Designing a minibinder against the Legionella effector Lpg0260

The target is an Lpg0260 family Dot/Icm type IV secretion effector from Legionella.

Target sequence: MFGFFNDYKQYITLRNFAVVYNGLTGLAVLYSLWNNPEADPSEYVIDISIHALTAITLMCKQAPESVKAVAMALNTYRGFDALFKAITSLPSTIPGIANAVDALNHRFNFKELEKLGNEEEVEPRSAVQHTM

Starting binder: DEAKERYERLIKRAFRLKDKRDVLFKELLKIIRKLVELFEEEDDDDGDDDDDDDHDDDDDRILKQARRVRRKMDELVDEGADLFFELVDVLADN

Co-folded model of the target and the binder:
């Protein structure tokens, strides 16, 4: 059984990391919503949807270009909200740093989606290993 | 003092970028809705290529709109990166 990625541990590529990170983050947000029903659900739902779409899009090499562009734009939307919170909550505090890290994570998602679109347009997939 | 003034400037820029983001988000919702309609399988225009002005043009338009929004979002990401680097500078001054 290939349960352990020994053959494939070199494929802990940034793309595979982004898939796992966004999947786990989406589940964590869903768990938080489930356990805190008093919270406004609409922001939770948007956040879950963005993480899920990002993970699915990065998993599917056949994703249409328009879907990739939308996923990139949604990550900018959510990342900018985190950056705004980092700026307004005093960046030298633990909440400010955490929000800044969240913004960086969404920028990371943007870059991975951008790389996926560019590779599909011009280069074969071997370039994925080449750029890192 | 100076750190507070830089922070206030960052906040003003962030609000302006947030407004631009909100406009782009509304465009994204429209694009997502069009994509969902596209994927509802009505598909099949195999072959016939008649005048379009109809549905096939919508598909090409959706792609062009998505690429435009993607580019505008990339510009926002660049401005957000500038704000982030200034945030790091404020942290380093502290």

Every structure and outcome here is computed rather than measured, with each effect drawn from a comparison of predicted interfaces.

Step 1. For binding to the target, M73F+L91M+N94T is predicted to be harmful. The binder's positions 73 and 91 lie in its second helix, and 94 is the loop residue that ends the chain. Neither the starting design nor the variant docks in a way we can trust, so there are no contacts to explain the loss. The start remains the incumbent, our best design so far.

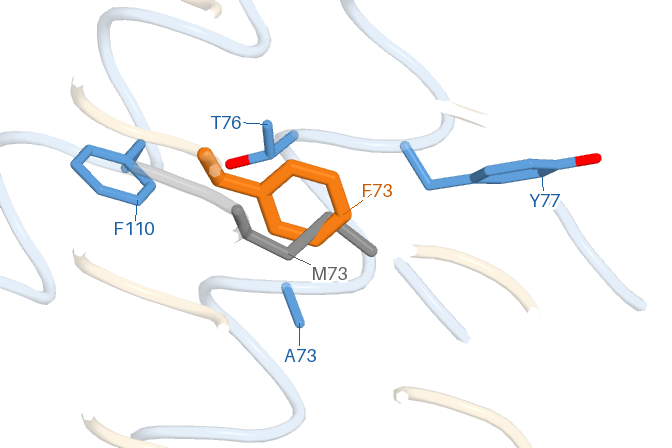
Binder replacement M73F beside target A73, T76, Y77 and F110, with the old side chain gray, the new one orange and the target's residues blue. These views use one predicted model apiece and draw its polar contacts as dashes; the description keeps to bonds found in a majority of the models.

Step 2. For F15T, predicted binding is lower. This puts a small, polar, β-branched side chain in place of an aromatic ring in the binder's first helix. Threonine is a poor helix former, which might contribute, but the binding mode is still uncertain. F15 stays.

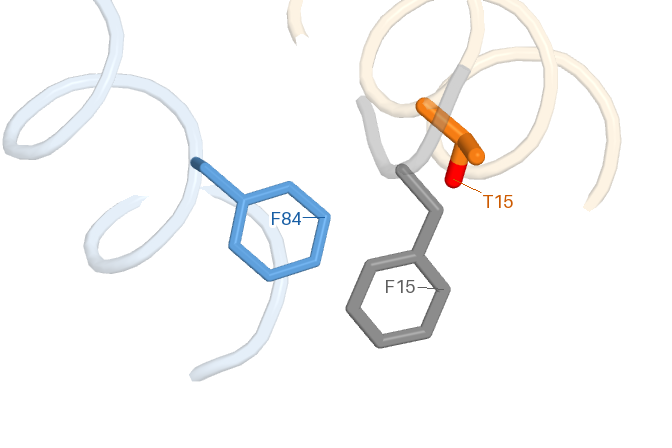
Binder replacement F15T with target F84.

Step 3. Think of F25V+R70K as a predicted downgrade to binding. The pair shrinks a hydrophobic side chain in the first helix and exchanges one positive residue for another in the second. With no reliable placement before or after, we cannot assign the cost to either, and both are dropped.

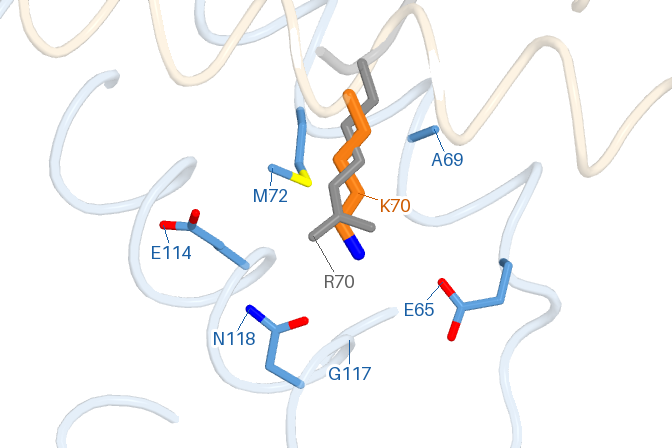
Binder replacement R70K with target E65, A69, M72, E114, G117 and N118.

Step 4. R21Q+L35F comes out as a regression from the incumbent in predicted binding. Both sites are in the first helix, one losing a charge and the other gaining a ring. The complex remains too poorly defined to say why, and we stay with the start.

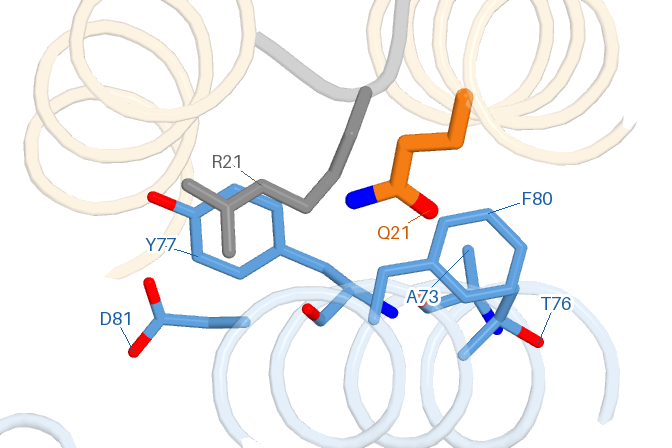
Binder replacement R21Q with target A73, T76, Y77, F80 and D81.

Step 5. For binding, R70Q is predicted to be highly beneficial. The binder now settles into a definite position, with its Q70, in the second helix, resting against target M72, A73 and F110. That is a nonpolar patch, and I would infer that a shorter, neutral side chain is easier to bury there than arginine. Lysine, which keeps the charge, did not bring this about in step 3, though it had a companion replacement. The Q70 design becomes the incumbent.

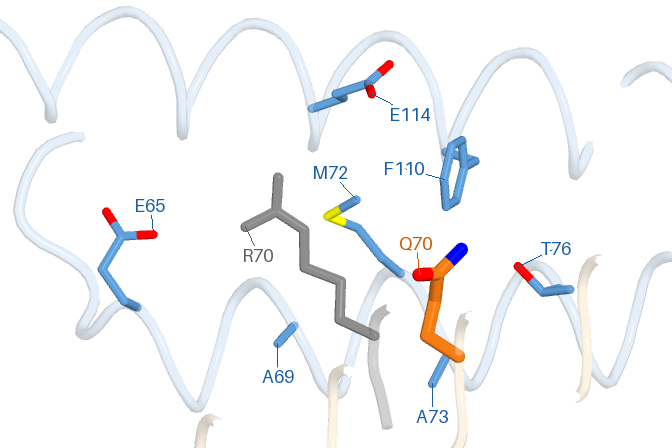
Binder replacement R70Q with target E65, A69, M72, A73, T76, F110 and E114.

Step 6. For F15Y, predicted binding is essentially steady. Either ring lies against target F84, and the added hydroxyl finds no evident partner. An unchanged contact fits the unchanged outcome, and the incumbent keeps F15.

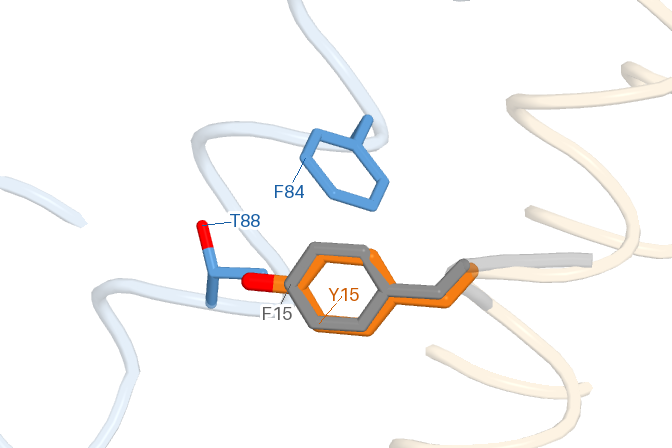
Binder replacement F15Y with target F84 and T88.

Step 7. Think of I32L as a downgrade to modelled binding. The binder's I32, in the first helix, sits firmly against target V70, whereas leucine only grazes it. The two side chains are isomers, so this looks like a matter of shape: moving the branch away from the backbone seems to loosen the fit. I32 is retained.

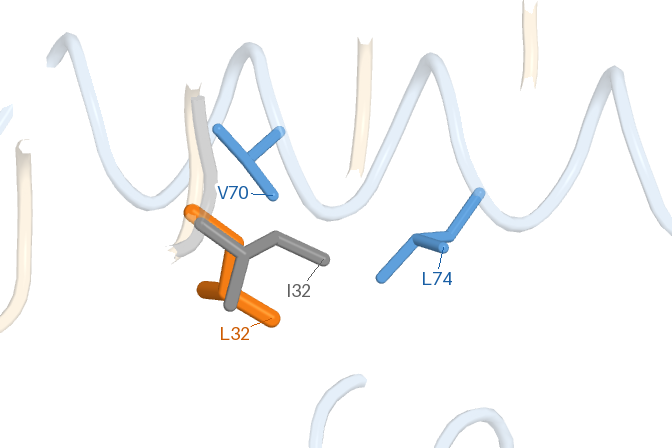
Binder replacement I32L with target V70 and L74.

Step 8. F15Q+R21M+F25A gives a predicted improvement on the incumbent. All three are in the first helix, and each gives something up. Q15 only brushes target F84. M21 keeps the arginine's packing against target Y77 and F80 but loses its salt bridge to target D81. A25 still meets target Y77 but no longer reaches target I46. In return, binder A14 picks up target I87, and binder K18 gains target F80 and takes over the bridge to D81. Methionine plausibly suits the two aromatic rings, and the helix may be seating itself differently, but no one replacement can claim the gain. All three are carried forward.

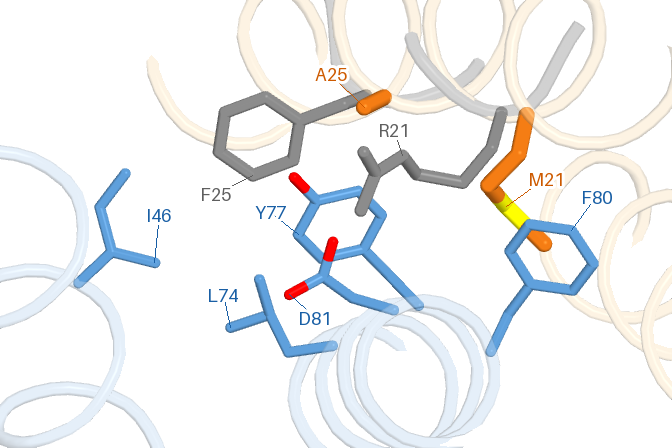
Binder replacements R21M+F25A with target I46, L74, Y77, F80 and D81.

Step 9. For binding, K18H+M73A+G80N is predicted to be severely harmful. The variant no longer docks convincingly. In the incumbent, binder K18 lies across target F80 and F84 while pairing with target D81. On the second helix, binder M73 covers target A73, T76 and Y77, and binder G80 just skims target F80, L83 and I87. Removing two long side chains and filling the space above a glycine could each do damage, and this step cannot separate them. None is kept.

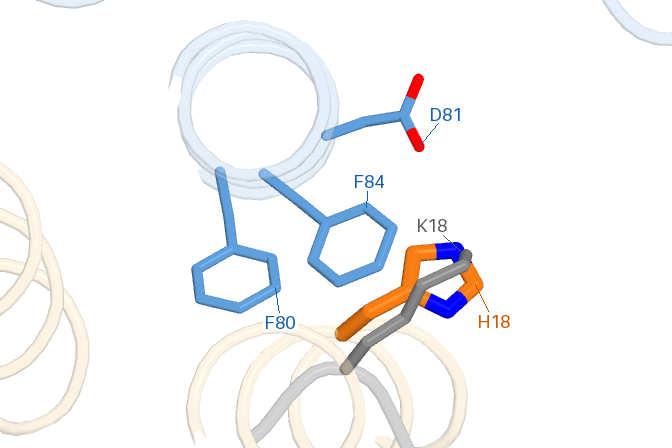
Binder replacement K18H, with the variant laid onto the earlier design's pose, beside target F80, D81 and F84.

Step 10. For L63N+L76V+V77L, all in the second helix, predicted binding is about level. N63 meets target E65 and S66 just as leucine did. V76 makes firmer contact with target F80, and L77 keeps that ring while extending to target T76 and R107. Binder D74 gains a hydrogen bond to target T76 and contact with target F110, while binder K18 loses its salt bridge. The additional contacts buy nothing overall, and the incumbent stands.

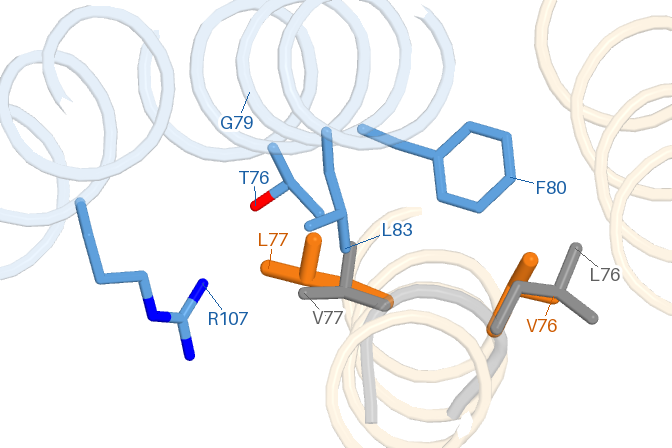
Binder replacements L76V+V77L with target T76, G79, F80, L83 and R107.

Step 11. Think of G80L as a major downgrade to predicted binding. Locally it looks attractive, since leucine packs against target F80, L83, F84 and I87 where glycine hardly made contact. Elsewhere, though, binder A14 loses target I87, binder I32 loses target L74, and binder F84 loses target A86. My reading is that the leucine wedges the surfaces apart and that glycine's value is in letting them approach, which would also fit the loss with asparagine in step 9. G80 stays.

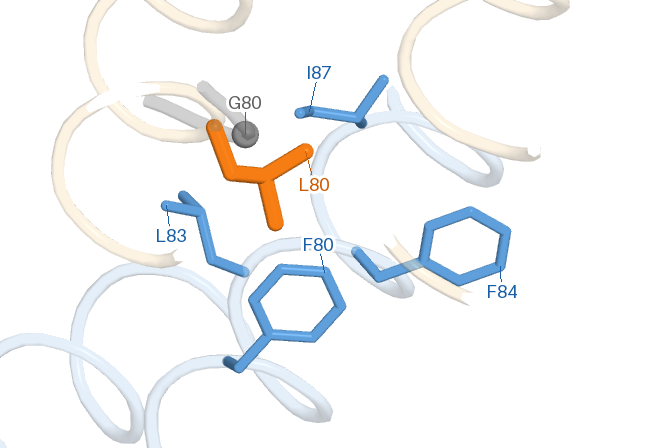
Binder replacement G80L with target F80, L83, F84 and I87.

Step 12. K18I is a steep regression from the incumbent in predicted binding. This replacement alone is enough to leave the binder without a dependable placement. Lysine offers a long aliphatic stem to target F80 and F84 and a charged tip to target D81, while isoleucine is short, branched and unable to make a polar contact. The salt bridge is probably not the whole story, since it vanished in step 10 at no net cost, so reach and shape may matter too. K18 is kept.

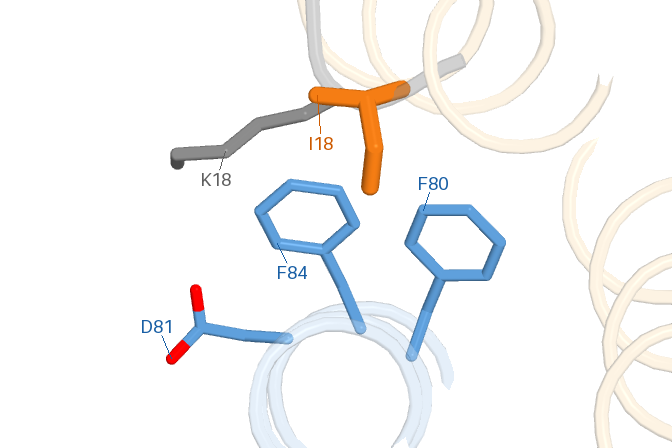
Binder replacement K18I with target F80, D81 and F84.

Step 13. For binding, M73I+F84Y is predicted to be very harmful. Binder I73 still touches target T76 and Y77 but loses target A73. Farther along the second helix, binder Y84 keeps target L83, A86, I87 and A100, bringing a hydroxyl into nonpolar surroundings, and trades target L90 for P91. Binder L87 makes the same trade, binder Y7 makes the opposite one, binder V88 gains target P91, and the salt bridge from binder K18 disappears. Either replacement could be responsible, and these modest shifts do not fully explain so large a drop. Both are discarded.

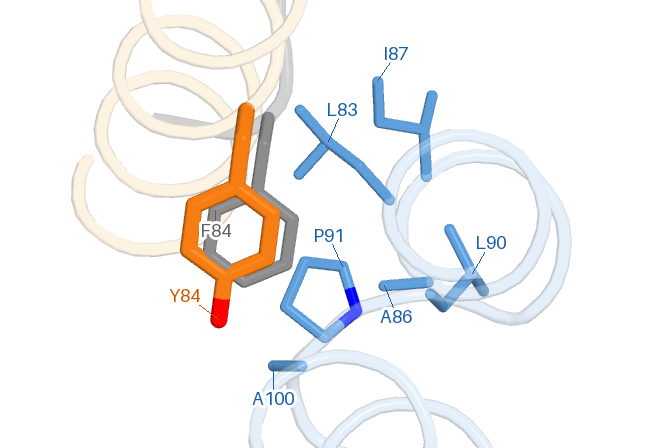
Binder replacement F84Y with target L83, A86, I87, L90, P91 and A100.

Step 14. For A25F+L91E, predicted binding is higher. Binder position 25 returns to its original phenylalanine, which contacts target Y77 as alanine did. Near the end of the second helix, E91 gives up leucine's contact with target L90, rests on target P91 and hydrogen bonds to both the backbone and side chain of target S92. A carboxylate is a natural partner for such loop donors, although the restored ring may share the credit. Binder F84 and L87 gain target P91, with the former losing L90, and binder Y7 moves from target P91 to L90. The salt bridge from binder K18 is again absent. This pair becomes part of the incumbent.

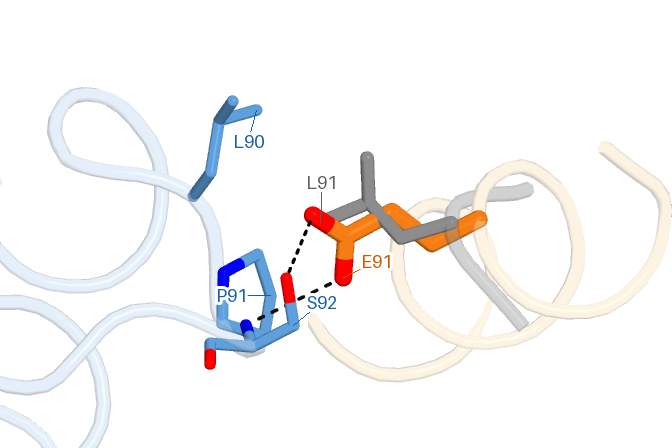
Binder replacement L91E with target L90, P91 and S92.

Step 15. Think of I32Y+F39I as roughly neutral for predicted binding. In the first helix, Y32 holds target V70 but loses target L74, and I39 fails to maintain the phenylalanine's contact with target V67. Binder Q70 also slips off target M72 and A73. Against that, binder I11 gains target I87, binder L35 gains target V70, and binder K18 recovers its bridge to target D81. The changes appear to cancel, and the incumbent is unchanged.

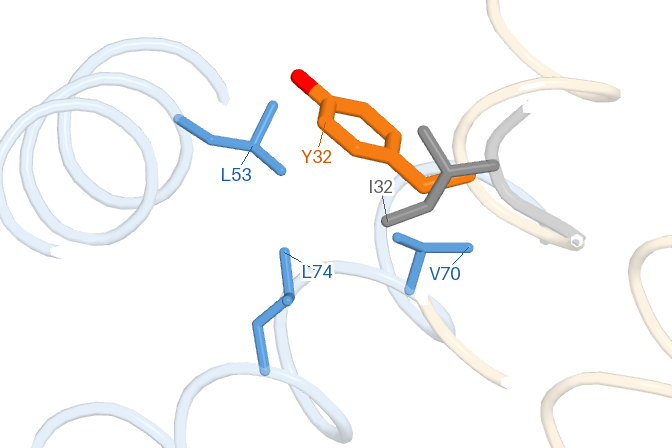
Binder replacement I32Y with target L53, V70 and L74.

Step 16. A14N+K18Y+L76Y is a regression from the incumbent in modelled binding. Binder N14 keeps alanine's contacts with target F84 and I87, but sets a polar amide against them. Binder Y18 preserves the packing on target F80 and F84 and hydrogen bonds to target D81, while binder Y76, like leucine, only grazes target F80. Farther away, binder F39 gains target P64, but binder Y7 loses target L90 and binder F84 loses target P91 and A100. The extra bulk may disturb that end of the interface, though we cannot say which replacement does it. All three are dropped.

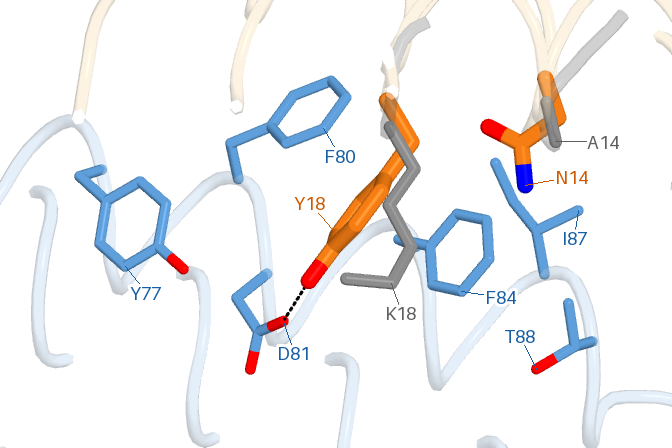
Binder replacements A14N+K18Y with target Y77, F80, D81, F84, I87 and T88.

The best design is the one from step 14, which differs from the start by F15Q+R21M+R70Q+L91E. It has a confidently modelled interface and far better predicted binding than the start.

Final binder: DEAKERYERLIKRAQRLKDKMDVLFKELLKIIRKLVELFEEEDDDDGDDDDDDDHDDDDDRILKQARRVQRKMDELVDEGADLFFELVDVEADN

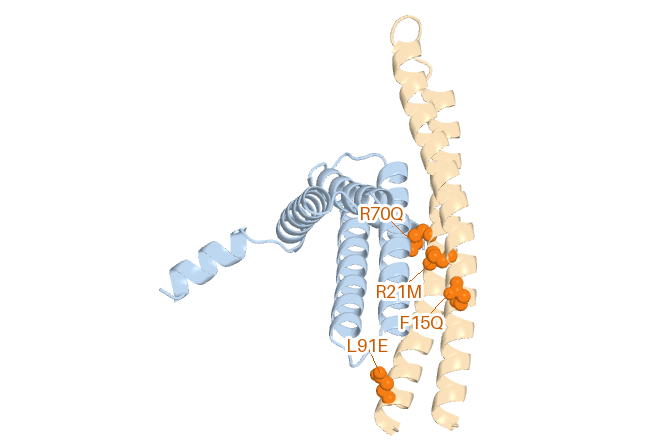
The whole final complex, with the target pale blue, the binder pale orange and the side chains that differ from the start as orange spheres.

The predictions favor two helices laid along the target's mostly hydrophobic helical face, from V67 through Y77 and F80 to I87. The clearest preference is for neutral glutamine at binder position 70, which in the final complex packs on target M72, A73 and F110 and hydrogen bonds to target T76. Around the target's aromatic rings, the favored binder residues are long, flexible K18, M21 and M73, with small A14 and G80 where the surfaces come close. Binder L28, I32, L35 and F39 cover the stretch from target S66 to L74, and binder F84 and L87 supply nonpolar bulk around target I87 and the neighboring loop. Polar contacts sit at the margins: binder E91 with target S92, binder D59 with target S66, binder R67 with target E65, and binder D74 with target R107. The last three were never varied directly.

Among binder replacements, the predictions argue most directly against arginine at 70, leucine at 80, isoleucine at 18 and leucine at 32. Every variant that replaced binder M73 also fared worse, though always alongside other changes. A new local contact is worth having only if the rest of the interface stays seated.